Annotated minibinder designs against a sea urchin CUB domain

The target is the CUB domain of the bone morphogenetic protein 1 homolog from Strongylocentrotus purpuratus.

Target sequence: CGRTLLESTGNFSSPEWPGQYDGDQTCVWRISVTPGETISLQFTGFELVGSDGCWYNYLEVRDGHWRHSPLLGRFCGASLPDPILSSDSRLWIELKSSAHRYSRGFAANYEAI

Starting minibinder sequence: SYKMRILREFIRKFRAEGFSEKKVRMAVEYFEDIYRKFLERIREQNGGEPVPEARKERELRRFVRSFFKSLAVLFRRQ

Folding the sequences together gives this model.
């Protein structure tokens, strides 16, 4: 699950969104837009079980194309995250999900700016 | 066992908040998954060595309290 996104705008979501699904998964989306542009990322849906420091499950957004890129945010719980702006032309989005049977994950869109 | 005592308390709290039996069953399923992952996590934190029962009980109560708050919010939106 997850994919590389190369268009100047796009939409993506956790598997089966807005439905529920079973299983532990780690999914990665990598966004790359034209060098010189930045990325505005917005969430239209978000529903993960919350935990202290998001140790149980999380959605992480990083400023770059690597799992070690600078962290822009780490999210869990039921609140919709605020919009995120990259500093460069790439974003890394990682979903570490646990039993999703009764929660839906997330839906997001982005645009180059 | 400490797991069963904590689970009964967890269920009681959900029922006290007025959640349906369907949502209580959902919460139990989450509890079982949380418990499994909790055991993995606490053992890793202890260098792979067995963790004393008293520490397991104390830490599980702390995590379950936090999860109750999160699940309650999530269930109220449904």
């Amino acid at each position: 699950c997850g994919r590389t996104l190369l268009e100047s705008t796009g939409n993506f979501s956790s598997p089966e969104w807005p439905g529920q699904y079973d299983g532990d998964q780690t999914c990665v989306w990598r966004i790359s837009v034209t060098p010189g542009e930045t990325i505005s990322l917005q969430f239209t849906g978000f529903e993960l079980v919350g935990s202290d420091g998001c140790w149980y499950n999380y959605l992480e957004v990083r400023d770059g194309h690597w799992r070690h890129s600078p962290l822009l945010g780490r999210f869990c719980g039921a609140s919709l995250p605020d919009p995120i702006l990259s500093s460069d032309s790439r974003l890394w989005i990682e979903l570490k999900s646990s039993a999703h049977r009764y929660s839906r994950g997330f839906a997001a869109n982005y645009e180059a700016i | 066992s400490y797991k069963m005592r904590i689970l009964r308390e967890f269920i009681r709290k959900f029922r006290a908040e007025g959640f349906s039996e369907k949502k209580v069953r959902m919460a139990v399923e989450y509890f079982e998954d949380i418990y499994r992952k909790f055991l993995e996590r606490i053992r890793e934190q202890n260098g792979g060595e067995p963790v004393p029962e008293a520490r397991k009980e104390r830490e599980l109560r702390r995590f379950v309290r936090s999860f109750f708050k999160s699940l309650a919010v999530l269930f109220r939106r449904q």

Every structure and binding outcome described here comes from computation rather than measurement.

1. With R41Y, the design is predicted to bind better than the starting sequence, our initial reference. Position 41, on the binder's helix 2, lies against target W55 both before and after the edit. An aromatic ring may suit that broad tryptophan surface better than a flexible, charged arginine, and binder I34 and F38 now reach W55 too. This design becomes the reference.

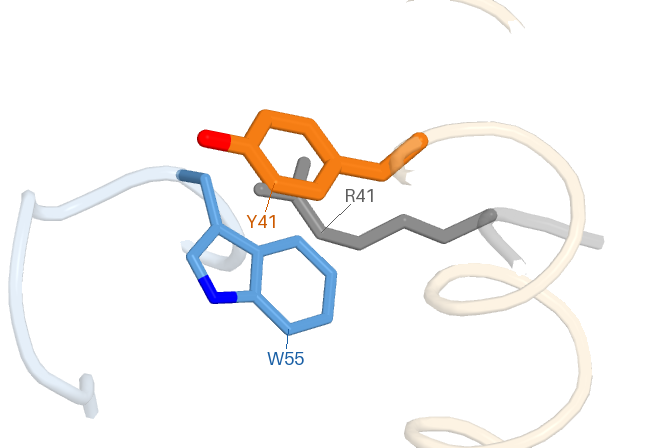
R41Y beside target W55, with the old side chain in gray, the new one in orange and the target in blue. Throughout, dashed lines are the polar contacts of just the one model drawn; the description keeps to bonds found in a majority of the models.

2. In the modelled complex, the R62M design binds less favorably than the reference. Binder R62, on helix 3, forms a salt bridge with target D52, whereas methionine finds no lasting contact. Methionine keeps much of arginine's length but has no charge, so losing the partner for this acidic loop residue is the likely cost. R62 stays.

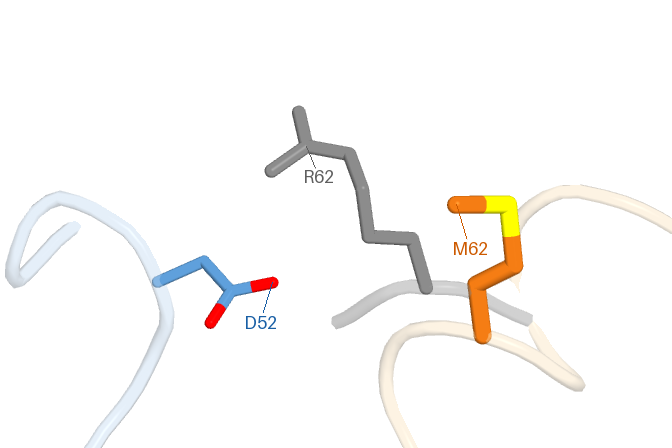
R62M shown with target D52.

3. F67L leaves the binder's predicted affinity about where it was. The phenylalanine, on helix 3, rests against target V49, while the smaller leucine only grazes target V49, G50 and S51. Looser packing usually carries a penalty, though a new contact between binder K37 and target W55 may compensate here. The reference keeps F67.

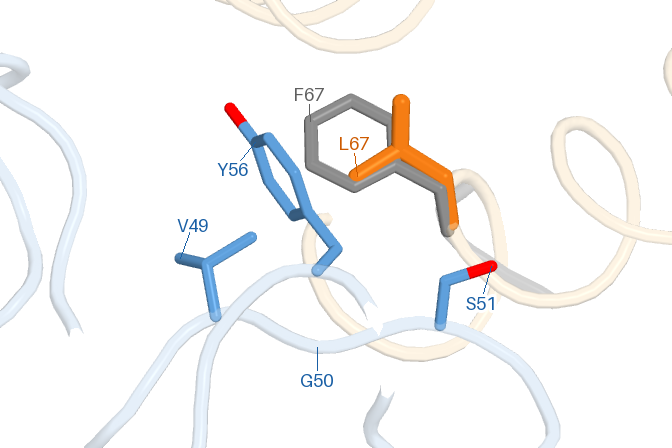
F67L near target V49, G50, S51 and Y56.

4. For Y30I together with F38W, both on helix 2, the prediction is weaker binding. Binder Y30 touches target V49 and H100 and hydrogen-bonds to the backbone of target Y102; isoleucine, lacking a hydroxyl, simply leans on Y102. Either ring at position 38 meets target W55. Salt bridges from binder E29 to target R101 and from binder R62 to target D52 also disappear. This design alone cannot apportion the loss, and neither edit is kept.

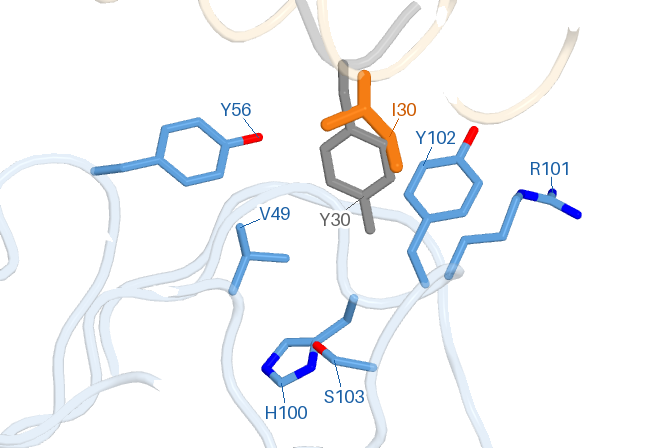
Y30I among target V49, Y56, H100, R101 and Y102.

5. Modelled with F38W alone, the complex is less favorable than the reference. Tryptophan contacts target W55 just as phenylalanine does, but binder E29 again loses its salt bridge to target R101, and binder D33 stops packing against target Y56. The bulkier ring may shift how helix 2 sits, and it could account for the previous result without any harm from Y30I. F38 stays.

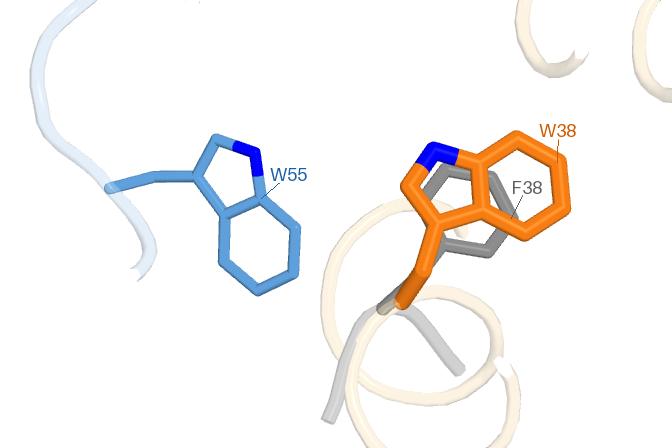
F38W next to target W55.

6. Y30I and I34F together render the binder more potent in the prediction. Binder I30 gives up tyrosine's backbone hydrogen bond and its contact with target V49, and lies against target H100 and Y102. One turn along helix 2, F34 meets target W55 and Y56, as isoleucine did. A flat ring plausibly fits this aromatic pair better, although the gain cannot be assigned to either edit alone. Both enter the reference.

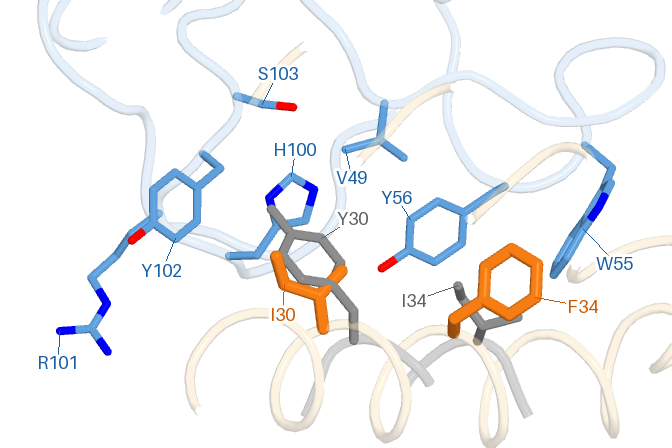
Y30I and I34F with target V49, W55, Y56, H100 and Y102.

7. Here is how F63Q fares: it is predicted to bind the target better. Binder F63, on helix 3, sits against target D52 and W55. Glutamine preserves both contacts and adds hydrogen bonds to W55 and the backbone of D52. Its amide probably helps by satisfying polar groups that a phenyl ring can only cover. The design with Q63 becomes the reference.

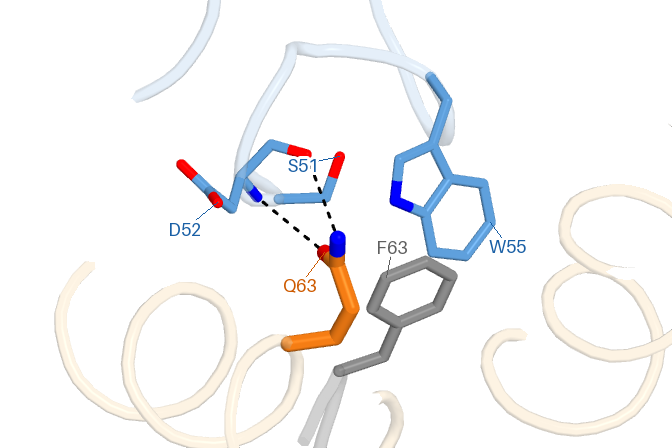
F63Q beside target S51, D52 and W55.

8. In the computed complex, the L74K design binds less favorably than the reference. Binder L74, on helix 3, nestles among target E47, V49 and A78. Lysine forms a salt bridge with E47 and a hydrogen bond to the backbone of target Y102, but leaves V49 and A78. Meanwhile, binder R77 loses its own bridge to E47. The design seems to swap one salt bridge for another while sacrificing hydrophobic packing, and L74 stays.

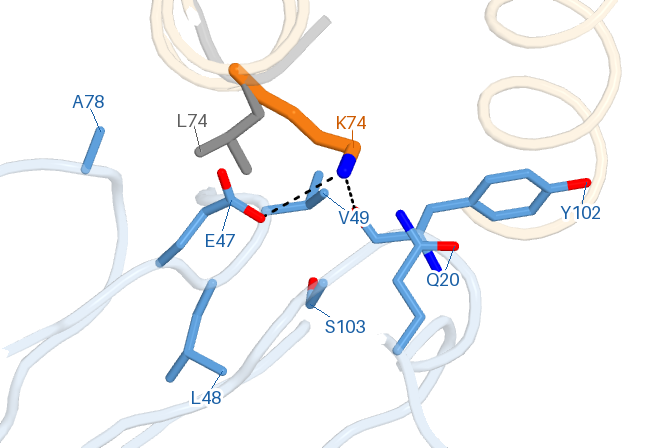
L74K among target E47, V49, A78 and Y102.

9. S70T makes the binder neither clearly stronger nor clearly weaker in the prediction. Serine and threonine both carry a hydroxyl, and from this helix 3 position both hydrogen-bond to the backbone of target G50. Threonine also touches target G50 and G77, apparently to little effect. The reference retains S70.

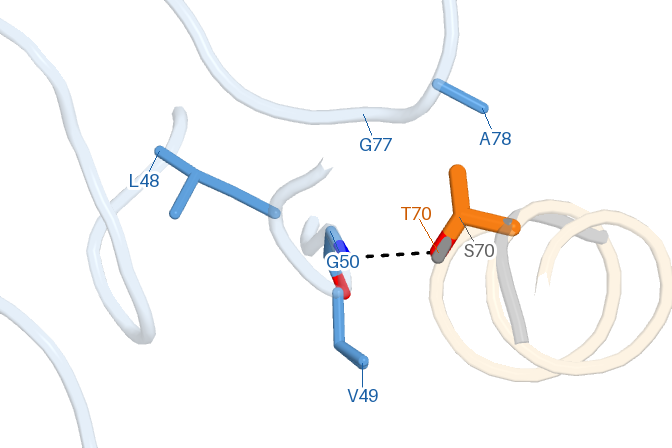
S70T near target V49, G50, G77 and A78.

10. The prediction for D33Y is weaker binding. Binder D33, on helix 2, lies against target Y56 and hydrogen-bonds to it. Tyrosine still touches Y56, extends to target A99 and H100, and bonds to the A99 backbone instead. The lost bond to Y56 may be worth more than these additions: a wider footprint need not be a better one. D33 stays.

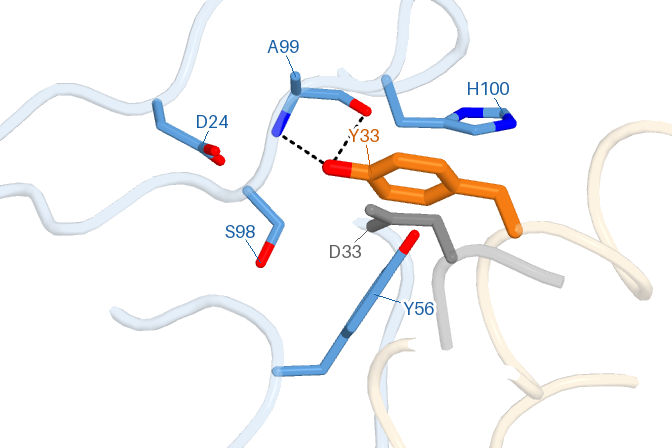
D33Y with target D24, Y56, A99 and H100.

11. When modelled with the target, the F75R design binds less favorably than the reference. Binder F75, near the end of helix 3, contacts target Y102, while arginine has no settled partner. Binder M26 also loses Y102, and although binder F14 and F19 now touch it, they apparently do not make up the difference. This suggests that Y102 favors a nonpolar neighbor at position 75, and F75 is retained.

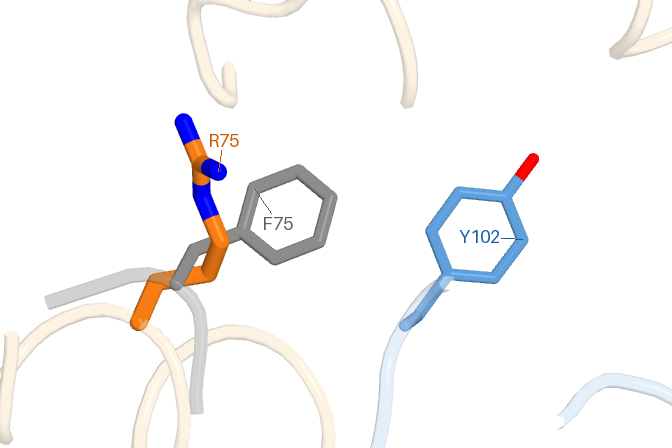
F75R beside target Y102.

12. Q63K combined with S70L lowers the binder's predicted potency. Lysine still touches target W55 but loses glutamine's hydrogen bonds to W55 and the target D52 backbone. Leucine rests on target G50 and S51 but cannot reproduce serine's bond to the G50 backbone. The salt bridge from binder R62 to D52 goes as well. Stripping polar partners from this target loop probably explains the decline, though each edit's share is unknown. Neither is kept.

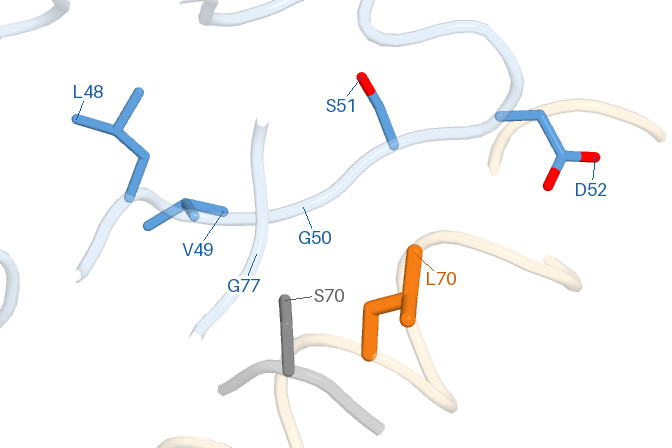
S70L near target G50, S51, D52 and G77.

13. For F34L paired with F38S, the computed result is worse binding. Binder F34 spans target S51, W55 and Y56, whereas leucine here reaches only Y56. Serine at position 38 still touches W55, but has much less surface to offer than phenylalanine. Binder Q63 also loses its hydrogen bond to the target D52 backbone. Shrinking both side chains may leave the aromatic patch poorly covered, and both phenylalanines stay.

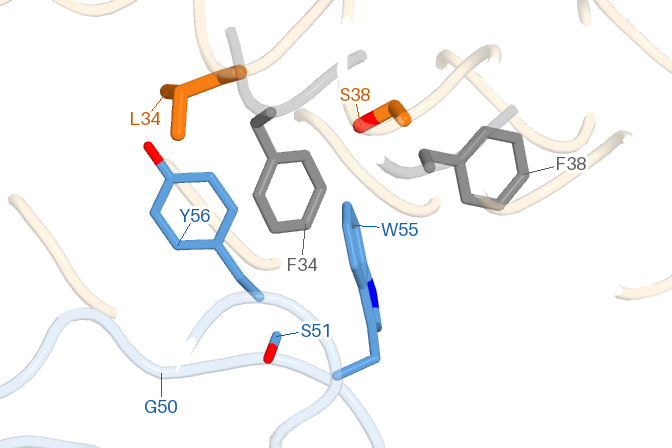
F34L and F38S with target G50, S51, W55 and Y56.

14. With F34L alone, the modelled complex is far less favorable than the reference. Leucine touches target W55 and Y56 but misses target S51, and binder S66 loses contact with target S51 and D52. This isolates position 34 and suggests that the ring's size and shape matter. The contacts do not explain why the single edit fares worse than the pair with F38S. F34 stays.

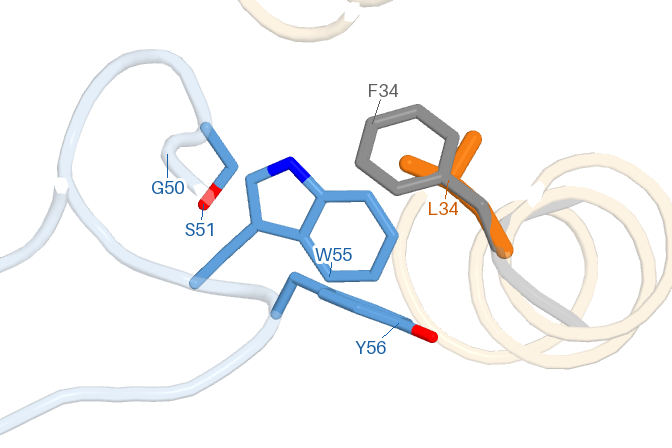
F34L beside target G50, S51, W55 and Y56.

15. D33H and S70Q together render the binder far less potent in the prediction. Histidine keeps aspartate's hydrogen bond to target Y56 and adds others to target D24 and the S98 backbone. Glutamine keeps serine's bond to the target G50 backbone and adds one to that of G77. Elsewhere, binder S66 parts from target S51 and D52, and binder V73 from target A78. The larger side chains may hold helix 3 slightly away, but the contacts do not readily explain so large a drop. Neither edit is carried forward.

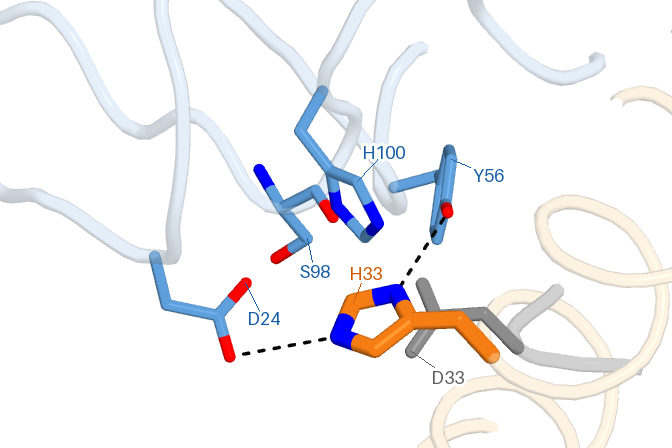
D33H among target D24, Y56, S98 and H100.

16. As for Y41H, it is expected to bind about as well as the reference. Histidine lies against target W55 just as tyrosine does. Since tyrosine outperforms arginine here, a reasonable inference is that this position benefits from an aromatic ring without needing tyrosine in particular. The reference keeps Y41.

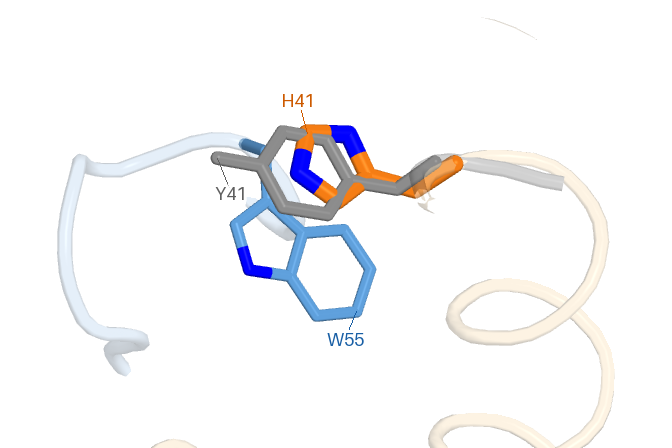
Y41H next to target W55.

17. In the predicted complex, the design with M26Y and R62Y binds about as favorably as the reference. On helix 2, Y26 keeps methionine's contact with target Y102 and also reaches target R101, bonding to its backbone. Binder Y62 replaces arginine's salt bridge to target D52 with a hydrogen bond. Unlike methionine at 62, tyrosine still gives D52 a polar partner, which may suffice; alternatively, one edit may offset the other. Neither is adopted.

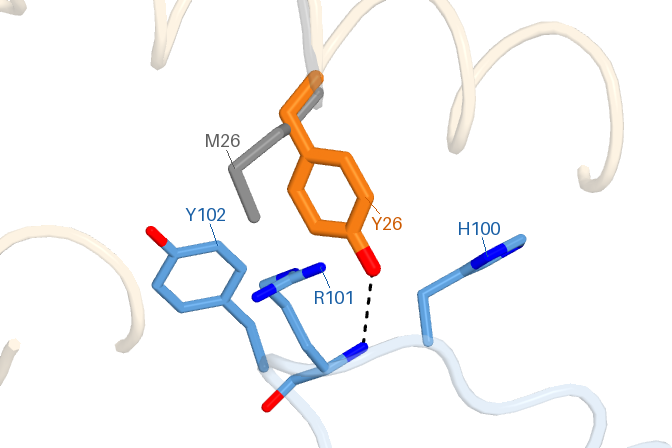
M26Y with target H100, R101 and Y102.

18. L74Y reduces the binder's predicted affinity. Tyrosine leaves leucine's site among target E47, V49 and A78, lying instead against target Y102, S103 and R104 and hydrogen-bonding to target Q20. As with lysine, new contacts elsewhere do not seem to repay leaving V49 and A78. L74 stays.

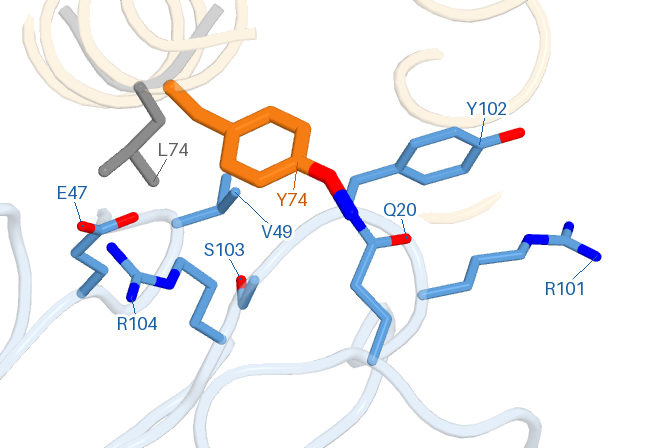
L74Y among target Q20, E47, V49, Y102, S103 and R104.

The best design overall is design 7, which carries Y30I, I34F, R41Y and F63Q. It is predicted to bind far better than the start, and its interface is modelled with confidence.

Final sequence: SYKMRILREFIRKFRAEGFSEKKVRMAVEIFEDFYRKFLEYIREQNGGEPVPEARKERELRRQVRSFFKSLAVLFRRQ

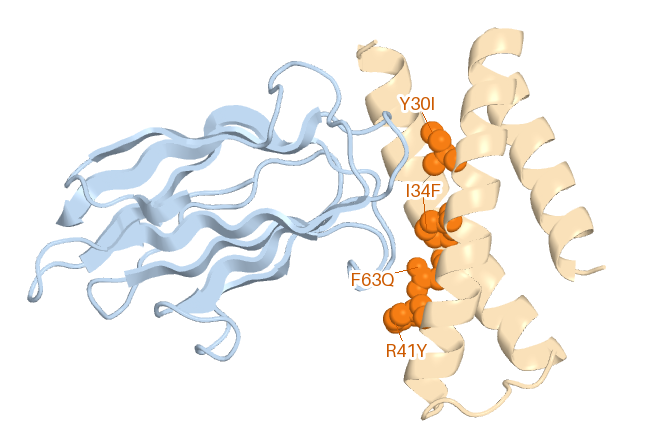
The whole final complex, with the target in pale blue, the binder in pale orange and the side chains that differ from the start as orange spheres.

Against this target, the predictions favor aromatic side chains on helix 2 around target W55 and Y56. Binder F34 is the clearest case, since leucine there is very costly. Position 38 does better with phenylalanine than with tryptophan, and position 41 accepts tyrosine or histidine. Beside them, the small D33 supplies a hydrogen bond to target Y56, and K37, never varied, forms a salt bridge with target D24.

Along the target loop from G50 to D52, the predictions favor polar partners on helix 3: glutamine at 63, a small hydroxyl side chain at 70, and a residue at 62, such as arginine, that can bond to D52. Nonpolar contacts complete the site, with binder L74 against target V49 and A78, phenylalanine or leucine at binder position 67, and binder M26, I30 and F75 around target Y102.

The predictions disfavor putting a positive charge at 74 or 75, putting tyrosine at 33 or 74, shrinking 34 to leucine, and depriving target D52 of its polar partners. Added hydrogen bonds accompany a predicted gain at position 63, where the side chain keeps its existing packing, but tend to disappoint when they come at the expense of contacts already in place.